# Antibody variants against the copper chaperone PCu(A)C

The target is the copper chaperone PCu(A)C from Roseisolibacter, possibly a single domain of it.

Target sequence (residues written without a prefix): MYVAFALLADAANVAVDGKLNILGVFDALHAASFPAVHPRVNLVARFKGQASDVGTHRLGLQVTGPGGATLLGHEAQLNIQALPAGVTDVDIPLVQTFDLPLERPGPHTVLLLLDGRVVAQLPLAVQGTGAAPVPAFQPPPGTLLS

Starting antibody Fv (heavy chain H: and light chain L:, each numbered sequentially): VH: EVQLQQSGPELVKPGASVKMSCKASGYSFTFVEMHWVKQKPGQGLEWIGYIFPLYDETKYNEKFKGKATLTSDKSSSTAYMELSSLTSEDSAVYYCARNFPLEYWGQGTLVTVSA VL: DIVMTQSPATLSVTPGDRVSLSCRASQSVSAFLHWYRQKSHESPRLLIKYGKFAESGIPSRFSGSGSGSDFTLSINSVEPEDVGVYYCQNNDEKTITFGSGTKLEIK

Modelled complex:
């Protein structure tokens, strides 16, 4: 079983027909100060596999910060139910929502594990808000916009 | 850097309860699973359970349901384990260890149950 | 329930020897196997995770191999500091299970 794609988003859900709705895909976060907690990060993934992959799996989420510091570690069970008649392939959309602690700016990594194997590795750039975001004008240094 | 400092040894009587602590520093305590492991003298390792402090979510080895209670205090970055209805079978060293796999371990708390 | 069988129970070696410690699961555990060393009067230390990946700071003489139900921890050239008890560990859907341990001794 493998991951067809994985990403981070501001919002996501799985529709009744199995389609993924994904809003605000990102690979960077900003925080005014550190430490901070960024609420409601959504890890969105789509798993593909075969009928032999039906059953119980272990889904792991690890987040590391600069220097390899562990920021988040949690493991949960993923159950893949028996396939409907005529269906030979596993196709599972996943949305995992979590709050993310941020201790300092720099490169972060979000790891998704399935049955002990890393199946997705998502880089996440974390920046302080001392830099200008996008606007046509910028406030003086030390001024907070949010 | 990362430290898991466990409370000191306990000498307790059968039928009593004991509550031990594991104080974490150097990482985001709230967002990382904290596991507990038992080791009887001269014996192997036995997993008790974990707590995920963000949600106060616990999972127990079936053998320890009703025996062990895991809690945490996020403001002090401290995990707790309480053992109830103590017997001589509960005499052991009890470790806290963070994350999965168990990448960092405390020094252990010796519990001695003596009549 | 998964039973983790470690062999040998005790292994007596000379410094510089190459050694292999076996861990066998009663059913397939995929990559959910980890190795720990516990020195006398110390807490366990994670050595190898997910069958083959060394933890940060672990000497290169330690390596892991195997998959499914049969796993091996290898020490390419044993040093006196490697004395201790080695445990394999599995996660299944219900619990974390440790093997019975292999005691490594110097002759």
């Amino acid at each position: 079983m493998y991951v067809a794609f994985a990403l981070l988003a501001d919002a996501a859900n799985v529709a009744v027909d199995g389609k993924l709705n994904i809003l605000g895909v990102f690979d960077a976060l900003h925080a005014a100060s550190f430490p901070a907690v960024h609420p409601r990060v959504n890890l969105v993934a789509r798993f593909k596999g075969q009928a032999s992959d039906v059953g119980t799996h272990r889904l792991g989420l690890q987040v590391t910060g600069p220097g390899g510091a562990t920021l988040l570690g949690h493991e949960a069970q993923l159950n893949i139910q028996a396939l409907p008649a005529g269906v030979t392939d596993v196709d599972i959309p996943l949305v995992q929502t979590f709050d993310l602690p941020l201790e300092r700016p720099g490169p972060h990594t979000v790891l998704l594990l399935l049955d002990g194997r890393v199946v997705a590795q998502l880089p996440l750039a974390v920046q302080g808000t001392g830099a200008a975001p996008v606007p046509a004008f910028q406030p003086p240094p030390g001024t907070l916009l949010s | 850097e990362v430290q898991l400092q466990q409370s000191g040894p306990e000498l307790v009587k059968p039928g009593a309860s004991v509550k031990m602590s594991c104080k974490a520093s150097g990482y985001s305590f709230t967002f990382v699973e904290m596991h507990w492991v038992k080791q009887k003298p001269g014996q192997g390792l036995e997993w008790i359970g974990y707590i995920f402090p963000l949600y106060d979510e616990t999972k127990y080895n079936e053998k320890f349901k009703g025996k062990a209670t895991l809690t945490s205090d996020k403001s002090s970055s401290t995990a707790y384990m309480e053992l109830s209805s103590l017997t001589s079978e509960d005499s052991a060293v009890y470790y806290c260890a963070r994350n999965f796999p168990l990448e960092y371990w405390g020094q252990g708390t010796l519990v001695t149950v003596s009549a | 329930d998964i039973v983790m069988t470690q062999s040998p129970a005790t292994l007596s070696v000379t410094p510089g020897d190459r050694v292999s410690l076996s861990c066998r699961a009663s059913q397939s555990v995929s990559a959910f196997l980890h190795w720990y060393r516990q020195k006398s009067h110390e807490s366990p230390r994670l050595l190898i995770k997910y069958g083959k990946f060394a933890e940060s700071g672990i000497p290169s003489r330690f390596s892991g191999s195997g998959s499914g139900s049969d796993f091996t921890l290898s020490i390419n050239s044993v040093e006196p500091e490697d004395v201790g008890v080695y445990y394999c560990q599995n996660n299944d859907e219900k619990t974390i299970t440790f093997g019975s341990g292999t005691k490594l001794e110097i002759k």

All structures and binding effects described here are computed predictions, and none has been measured.

## 1. Heavy positions 28 and 55

Problem: With the starting design as the reference, what does H:p.Ser28Leu/H:p.Tyr55Leu do?

Solution: Predicted binding is greatly reduced, and the variant cannot be placed reliably. In the reference, H:Ser28 of CDR-H1 rests against the target's Leu71 and Pro101 and hydrogen-bonds to its Glu103, while H:Tyr55 of CDR-H2 only grazes Thr97. A leucine side chain cannot make that hydrogen bond, a plausible cost, though either mutation could be responsible.

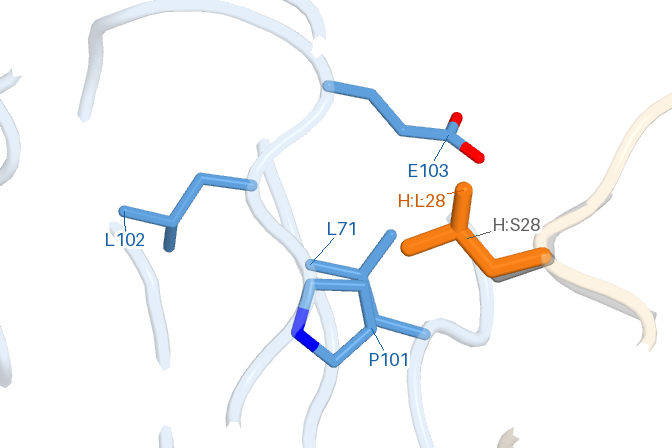
H:p.Ser28Leu laid onto the reference pose near Leu71, Pro101 and Glu103, with the old side chain gray, the new one orange and target residues blue. Only one of the repeated predictions is pictured each time, with dashes for its possible hydrogen bonds; the discussion ignores those that don't recur across predictions.

## 2. Heavy position 99 and light position 32

Problem: How does H:p.Asn99Leu/L:p.Phe32Tyr compare with the reference?

Solution: Predicted binding is sharply reduced, with no dependable pose. H:Asn99 in CDR-H3 hydrogen-bonds to Gln62, and leucine removes its polar amide. L:Phe32 in CDR-L1 lies against Arg58, Asp115 and Gly116, where tyrosine must find room for a hydroxyl. The two effects cannot be separated.

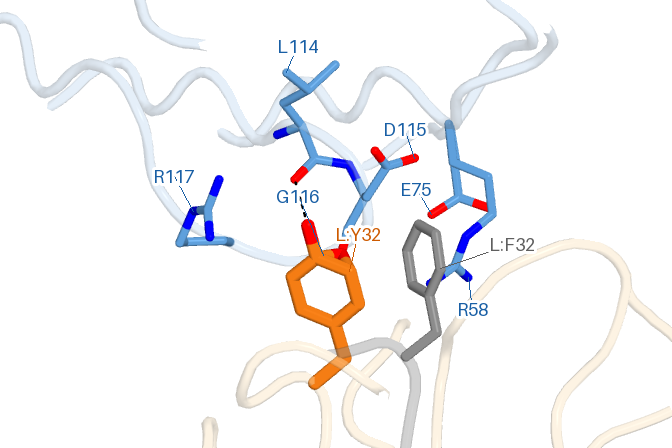
L:p.Phe32Tyr beside Arg58, Asp115 and Gly116.

## 3. Heavy positions 28 and 100

Problem: What follows from H:p.Ser28Leu/H:p.Phe100Arg?

Solution: The variant has much reduced predicted binding and an uncertain placement. H:Phe100 in CDR-H3 covers Gly60, Gln62, Gly73, His74 and Glu75, and its backbone hydrogen-bonds to Gln62. Glycines leave a strand's surface open to a flat ring, which a flexible, charged arginine may replace poorly. However, leucine at H:28 again removes the serine that bonds to Glu103, so arginine alone cannot be blamed.

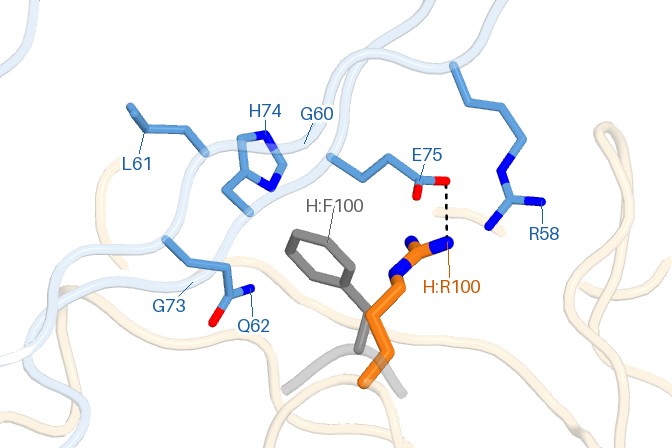
H:p.Phe100Arg with Gly60, Gln62, Gly73, His74 and Glu75.

## 4. Heavy position 28

Problem: What is the effect of H:p.Ser28Arg?

Solution: Predicted binding is improved. Arginine gives up serine's contact with Leu71, still leans on Pro101, and now lies along Glu103, forming a salt bridge in place of the hydrogen bond. Pairing a long, positive side chain with this acidic loop residue probably explains the gain, which comes even though L:Phe32 loses its packing against Asp115 and Gly116. This variant becomes the reference.

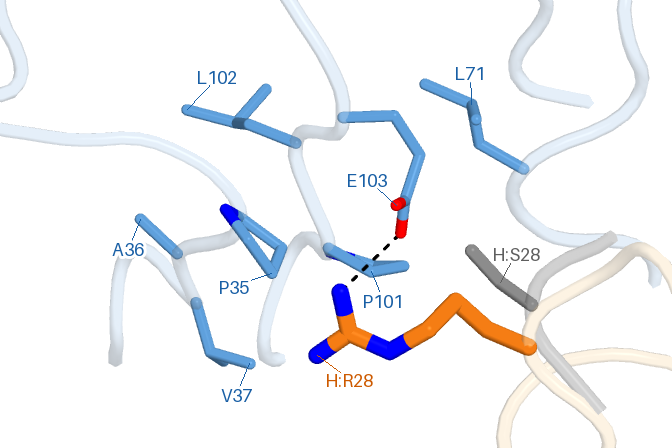
H:p.Ser28Arg near Leu71, Pro101 and Glu103.

## 5. Heavy position 31

Problem: How does H:p.Phe31Ile fare in CDR-H1?

Solution: Predicted binding is greatly reduced, and no trustworthy pose emerges. H:Phe31 nestles against Val37, Leu72, Asp99 and Pro101, while its backbone hydrogen-bonds to that of Gly73. Isoleucine is also hydrophobic, but it is shorter and branches close to the backbone. Since it is the only mutation, the result suggests that this largely nonpolar patch needs the ring's reach or shape.

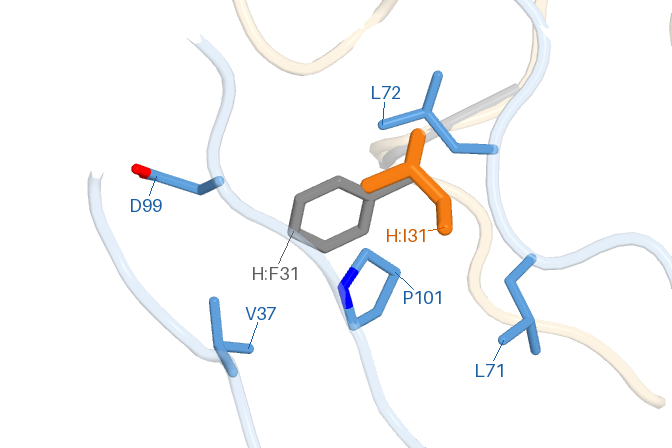
H:p.Phe31Ile laid onto the reference pose near Val37, Leu72, Asp99 and Pro101.

## 6. Heavy positions 31 and 100

Problem: What happens with H:p.Phe31Tyr/H:p.Phe100Leu?

Solution: A large reduction in predicted binding follows, and the complex is left unresolved. Tyrosine keeps the ring at H:31 but brings a hydroxyl toward the Val37 and Leu72 patch. Leucine removes the ring at H:100, which in this reference also reaches Leu113. Either change might spoil a close fit.

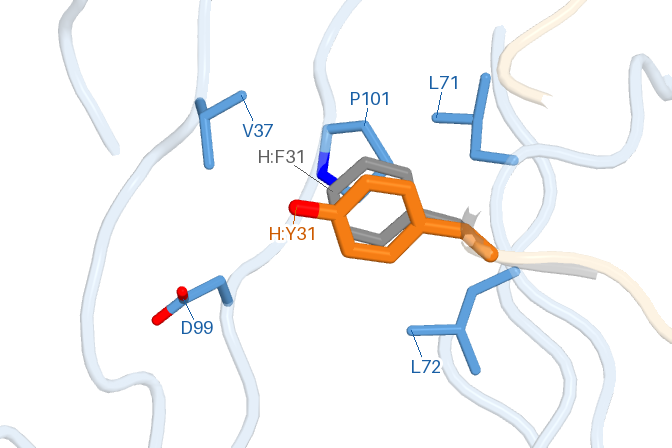
H:p.Phe31Tyr with Val37, Leu72, Asp99 and Pro101.

## 7. Heavy position 28 and light position 92

Problem: Where does H:p.Arg28Lys/L:p.Asp92Gly leave the design?

Solution: Predicted binding is strongly reduced, without a credible pose. Lysine keeps the positive charge but lacks the broad guanidinium group that H:Arg28 offers Glu103. L:Asp92 in CDR-L3 hydrogen-bonds to Arg58 through its backbone, which glycine could still do, though it may make the loop too flexible. Both explanations remain open.

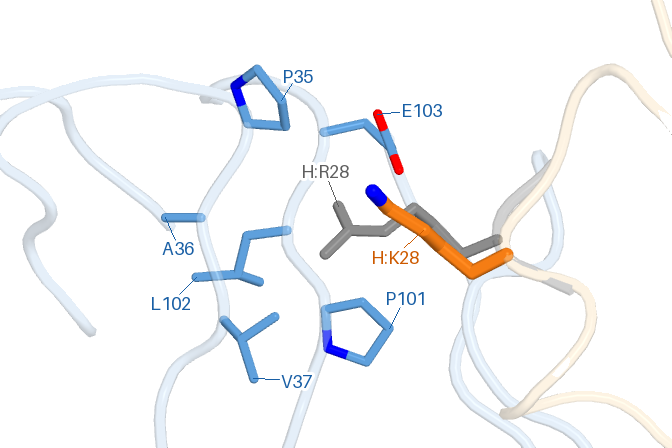
H:p.Arg28Lys beside Pro101 and Glu103.

## 8. Heavy positions 31 and 52

Problem: What does H:p.Phe31Tyr/H:p.Phe52Asn do to the complex?

Solution: Here predicted binding is heavily reduced, and the antibody's position is uncertain. H:Phe52 in CDR-H2 sits against His74, and the small, polar asparagine offers much less surface to that ring. Tyrosine again adds a hydroxyl at the H:31 patch. Its recurrence makes it a suspect, but it has not been tested alone.

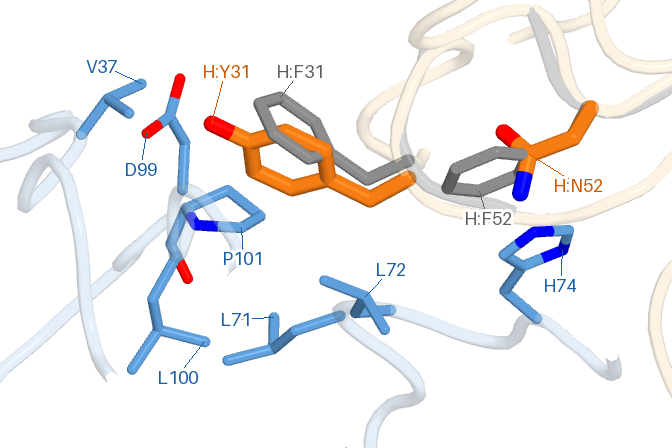
H:p.Phe31Tyr/H:p.Phe52Asn laid onto the reference pose near Val37, Leu72, His74 and Pro101.

## 9. Heavy positions 28 and 98

Problem: How does H:p.Arg28Glu/H:p.Arg98His perform?

Solution: Predicted binding is reduced by a wide margin, with no reliable arrangement of the partners. Glutamate at H:28 would replace the salt bridge to Glu103 with like charges facing each other, a likely penalty. H:Arg98 only brushes Thr70, but it sits at the base of CDR-H3, so histidine there might also disturb the loop.

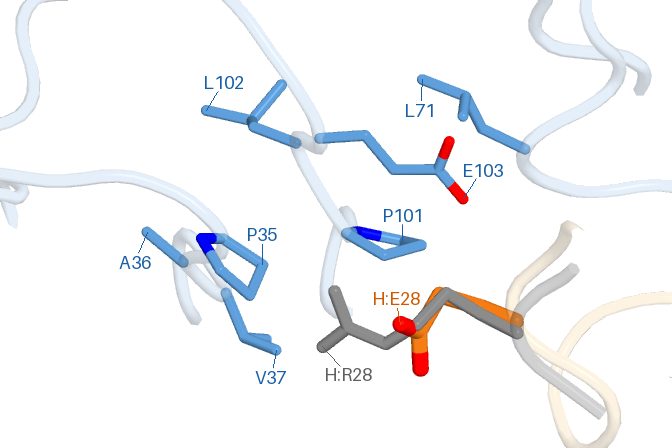
H:p.Arg28Glu near Pro101 and Glu103.

## 10. Heavy position 31

Problem: What is the result of H:p.Phe31Leu?

Solution: This mutation leaves predicted binding greatly reduced and the pose undetermined. Leucine branches farther from the backbone than isoleucine, yet it too fails to replace the phenylalanine lying on Val37, Leu72, Asp99 and Pro101. Together, the two single mutations suggest that a broad aromatic face matters here, beyond hydrophobicity alone.

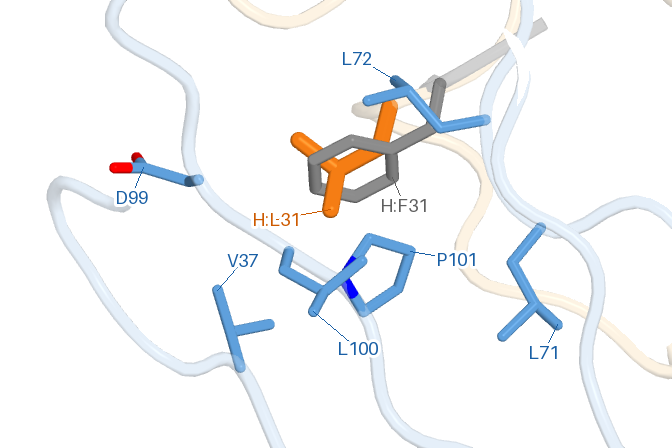
H:p.Phe31Leu with Val37, Leu72, Asp99 and Pro101.

## 11. Light positions 31 and 32

Problem: What comes of L:p.Ala31Asn/L:p.Phe32Ala in CDR-L1?

Solution: Predicted binding is greatly improved. In the reference, L:Ala31 contacts Gly116 and L:Phe32 contacts Arg117. Now the small L:Ala32 fits against both, while L:Asn31 only skims Arg117.

Elsewhere, H:Tyr55 gains packing against His74, the antibody's H:Glu103 settles against Thr70, and L:Tyr50 trades Gly116 for Val118. H:Glu33 loses its hydrogen bond to His74. Removing a bulky ring may let the whole antibody seat better, although neither mutation is isolated. Both are carried into the new reference.

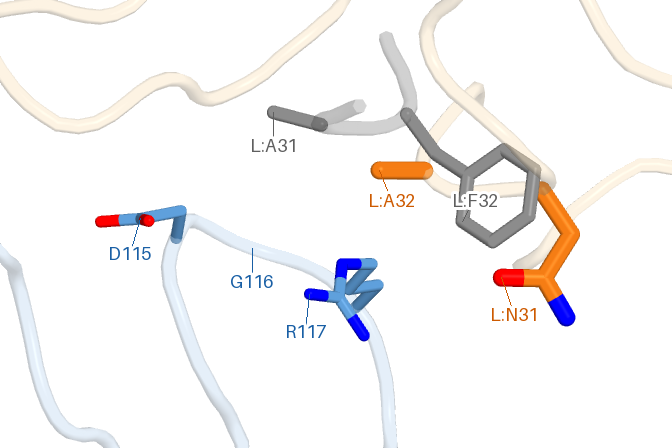
L:p.Ala31Asn/L:p.Phe32Ala beside Asp115, Gly116 and Arg117.

## 12. Heavy position 99 and light position 95

Problem: How does H:p.Asn99Gln/L:p.Thr95Ser change the prediction?

Solution: Predicted binding is sharply reduced. The longer H:Gln99 presses against Gln62, Thr70 and Gly73, which asparagine only grazes in this reference. In CDR-L3, L:Ser95 loses threonine's faint contact with Arg58.

L:Glu93 gains contact with Asp115, another acid, while packing is lost between H:Val32 and Leu72, H:Tyr55 and His74, and H:Phe100 and Glu75. Glutamine may wedge its neighbours away from the target, though serine could contribute. Closer contact at one position need not help the whole interface.

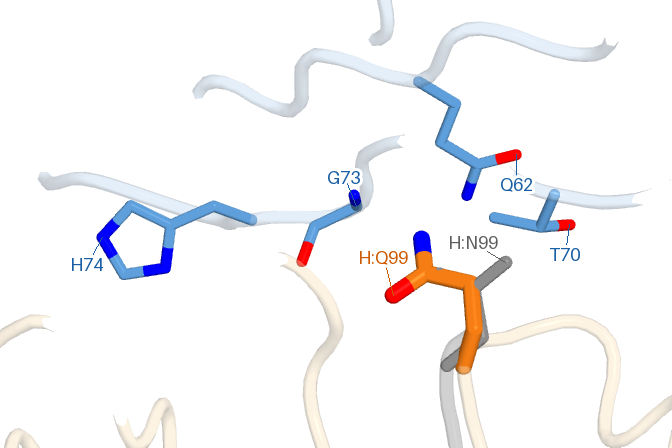
H:p.Asn99Gln with Gln62, Thr70 and Gly73.

## 13. Heavy positions 32 and 52

Problem: What effect does H:p.Val32Gln/H:p.Phe52Thr have?

Solution: The pair gives much reduced predicted binding and no convincing pose. H:Val32 in CDR-H1 tucks against Thr70 and Leu72, where glutamine may be too long and polar. Threonine at H:52 removes the ring that meets His74. The loss could come from either site or both.

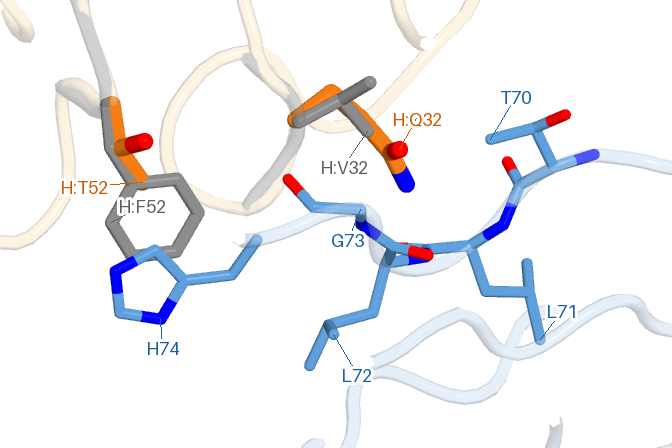
H:p.Val32Gln/H:p.Phe52Thr laid onto the reference pose near Thr70, Leu72 and His74.

## 14. Heavy position 52

Problem: How does H:p.Phe52Tyr compare?

Solution: Predicted binding is essentially unchanged. Tyrosine lies against His74 as phenylalanine does, and its hydroxyl adds no new contact. The ring seems to be the useful feature, consistent with the losses in variants carrying asparagine or threonine here, although each had a second mutation. The reference keeps phenylalanine.

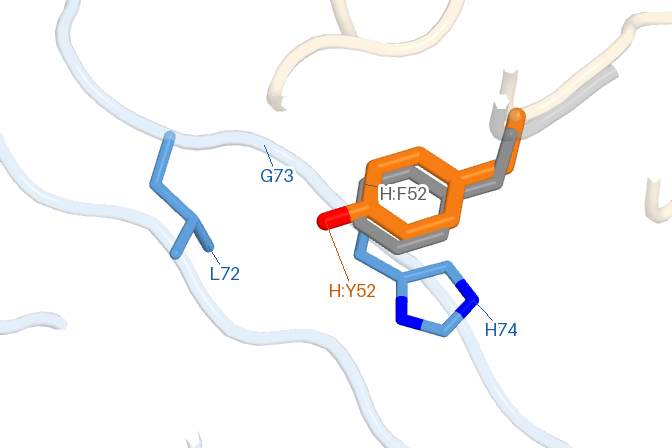
H:p.Phe52Tyr beside His74.

## 15. Light positions 53 and 92

Problem: What does L:p.Phe53Met/L:p.Asp92Ala bring?

Solution: The variant shows improved predicted binding. Neither phenylalanine nor methionine at L:53, in CDR-L2, touches the target consistently, and L:Ala92 keeps the backbone hydrogen bond to Arg58. L:Glu93 no longer sits close to the like-charged Asp115, while H:Phe100 loses its packing against Glu75.

Less charge repulsion may help, but the contacts do not clearly explain the gain or assign it to either mutation. The aspartate side chain at L:92 appears dispensable. This variant becomes the reference.

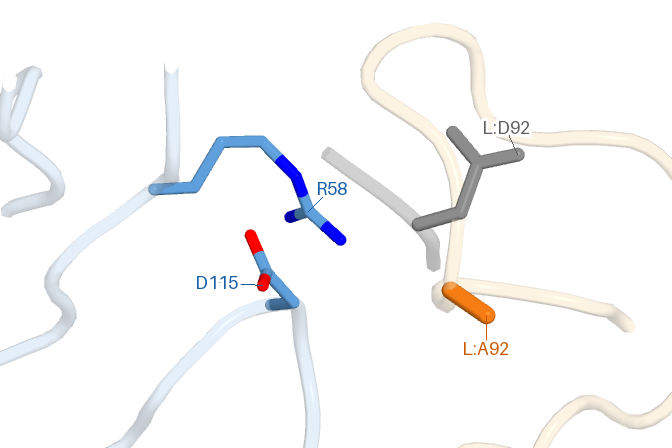
L:p.Asp92Ala near Arg58 and Asp115.

## 16. Heavy positions 31 and 100

Problem: How does H:p.Phe31Tyr/H:p.Phe100Leu behave on this reference?

Solution: As in variant 6, predicted binding is greatly reduced and the placement is unreliable. H:Phe31 here rests on Leu72, Asp99 and Pro101, and H:Phe100 spans Gly60, Gln62, Gly73, His74 and Leu113. The light-chain mutations adopted since then do not compensate for altering both rings, and the individual costs remain unknown.

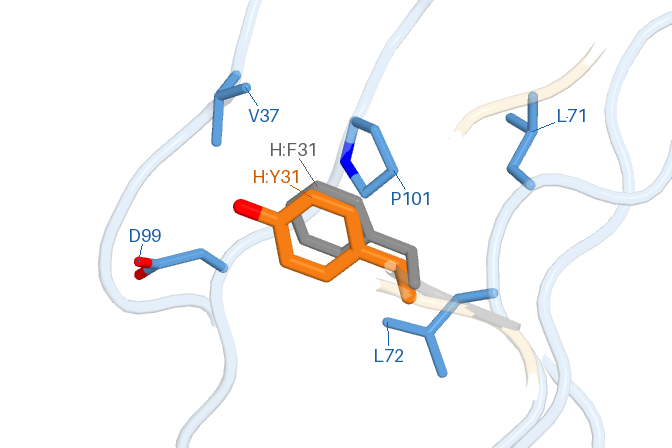
H:p.Phe31Tyr laid onto the reference pose near Val37, Leu72, Asp99 and Pro101.

## The resulting design

Variant 15 is the best overall, with a confidently modelled interface and predicted binding greatly improved over the start. It carries H:p.Ser28Arg/L:p.Ala31Asn/L:p.Phe32Ala/L:p.Phe53Met/L:p.Asp92Ala.

Final sequence: VH: EVQLQQSGPELVKPGASVKMSCKASGYRFTFVEMHWVKQKPGQGLEWIGYIFPLYDETKYNEKFKGKATLTSDKSSSTAYMELSSLTSEDSAVYYCARNFPLEYWGQGTLVTVSA VL: DIVMTQSPATLSVTPGDRVSLSCRASQSVSNALHWYRQKSHESPRLLIKYGKMAESGIPSRFSGSGSGSDFTLSINSVEPEDVGVYYCQNNAEKTITFGSGTKLEIK

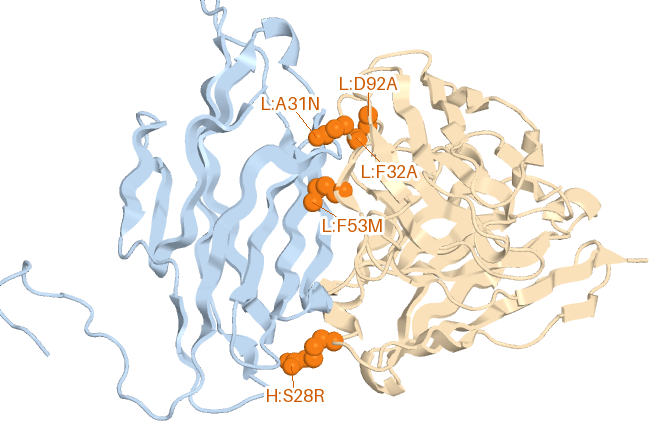
The whole final complex, with the target pale blue, the binder pale orange and side chains that differ from the start shown as orange spheres.

## What this target wants from a binder

The predictions favor a heavy chain fitted closely along the target strand from Thr70 to Glu75. H:Phe31 and H:Glu33 make backbone hydrogen bonds to Gly73, while H:Phe100 covers Gly60 and Gly73 and reaches Leu113. Phenylalanine is best supported at H:31, over Leu72 and Pro101, where isoleucine and leucine each fail alone. The evidence for it at H:100 comes only from paired mutations.

Around these rings, the models favor arginine at H:28 to pair with Glu103, phenylalanine or tyrosine at H:52 against His74, a compact valine at H:32, and a short, polar asparagine at H:99 beside Gln62. On the light chain, they favor a small L:Ala32 near Gly116, adopted together with L:Asn31, and a CDR-L3 backbone that hydrogen-bonds to Arg58.

The predictions argue against aliphatic replacements at H:31. Less firmly, because the mutations come in pairs, they also discourage tyrosine there, leucine, lysine or glutamate at H:28, loss of the rings at H:52 or H:100, larger side chains at H:32 or H:99, and glycine at L:92.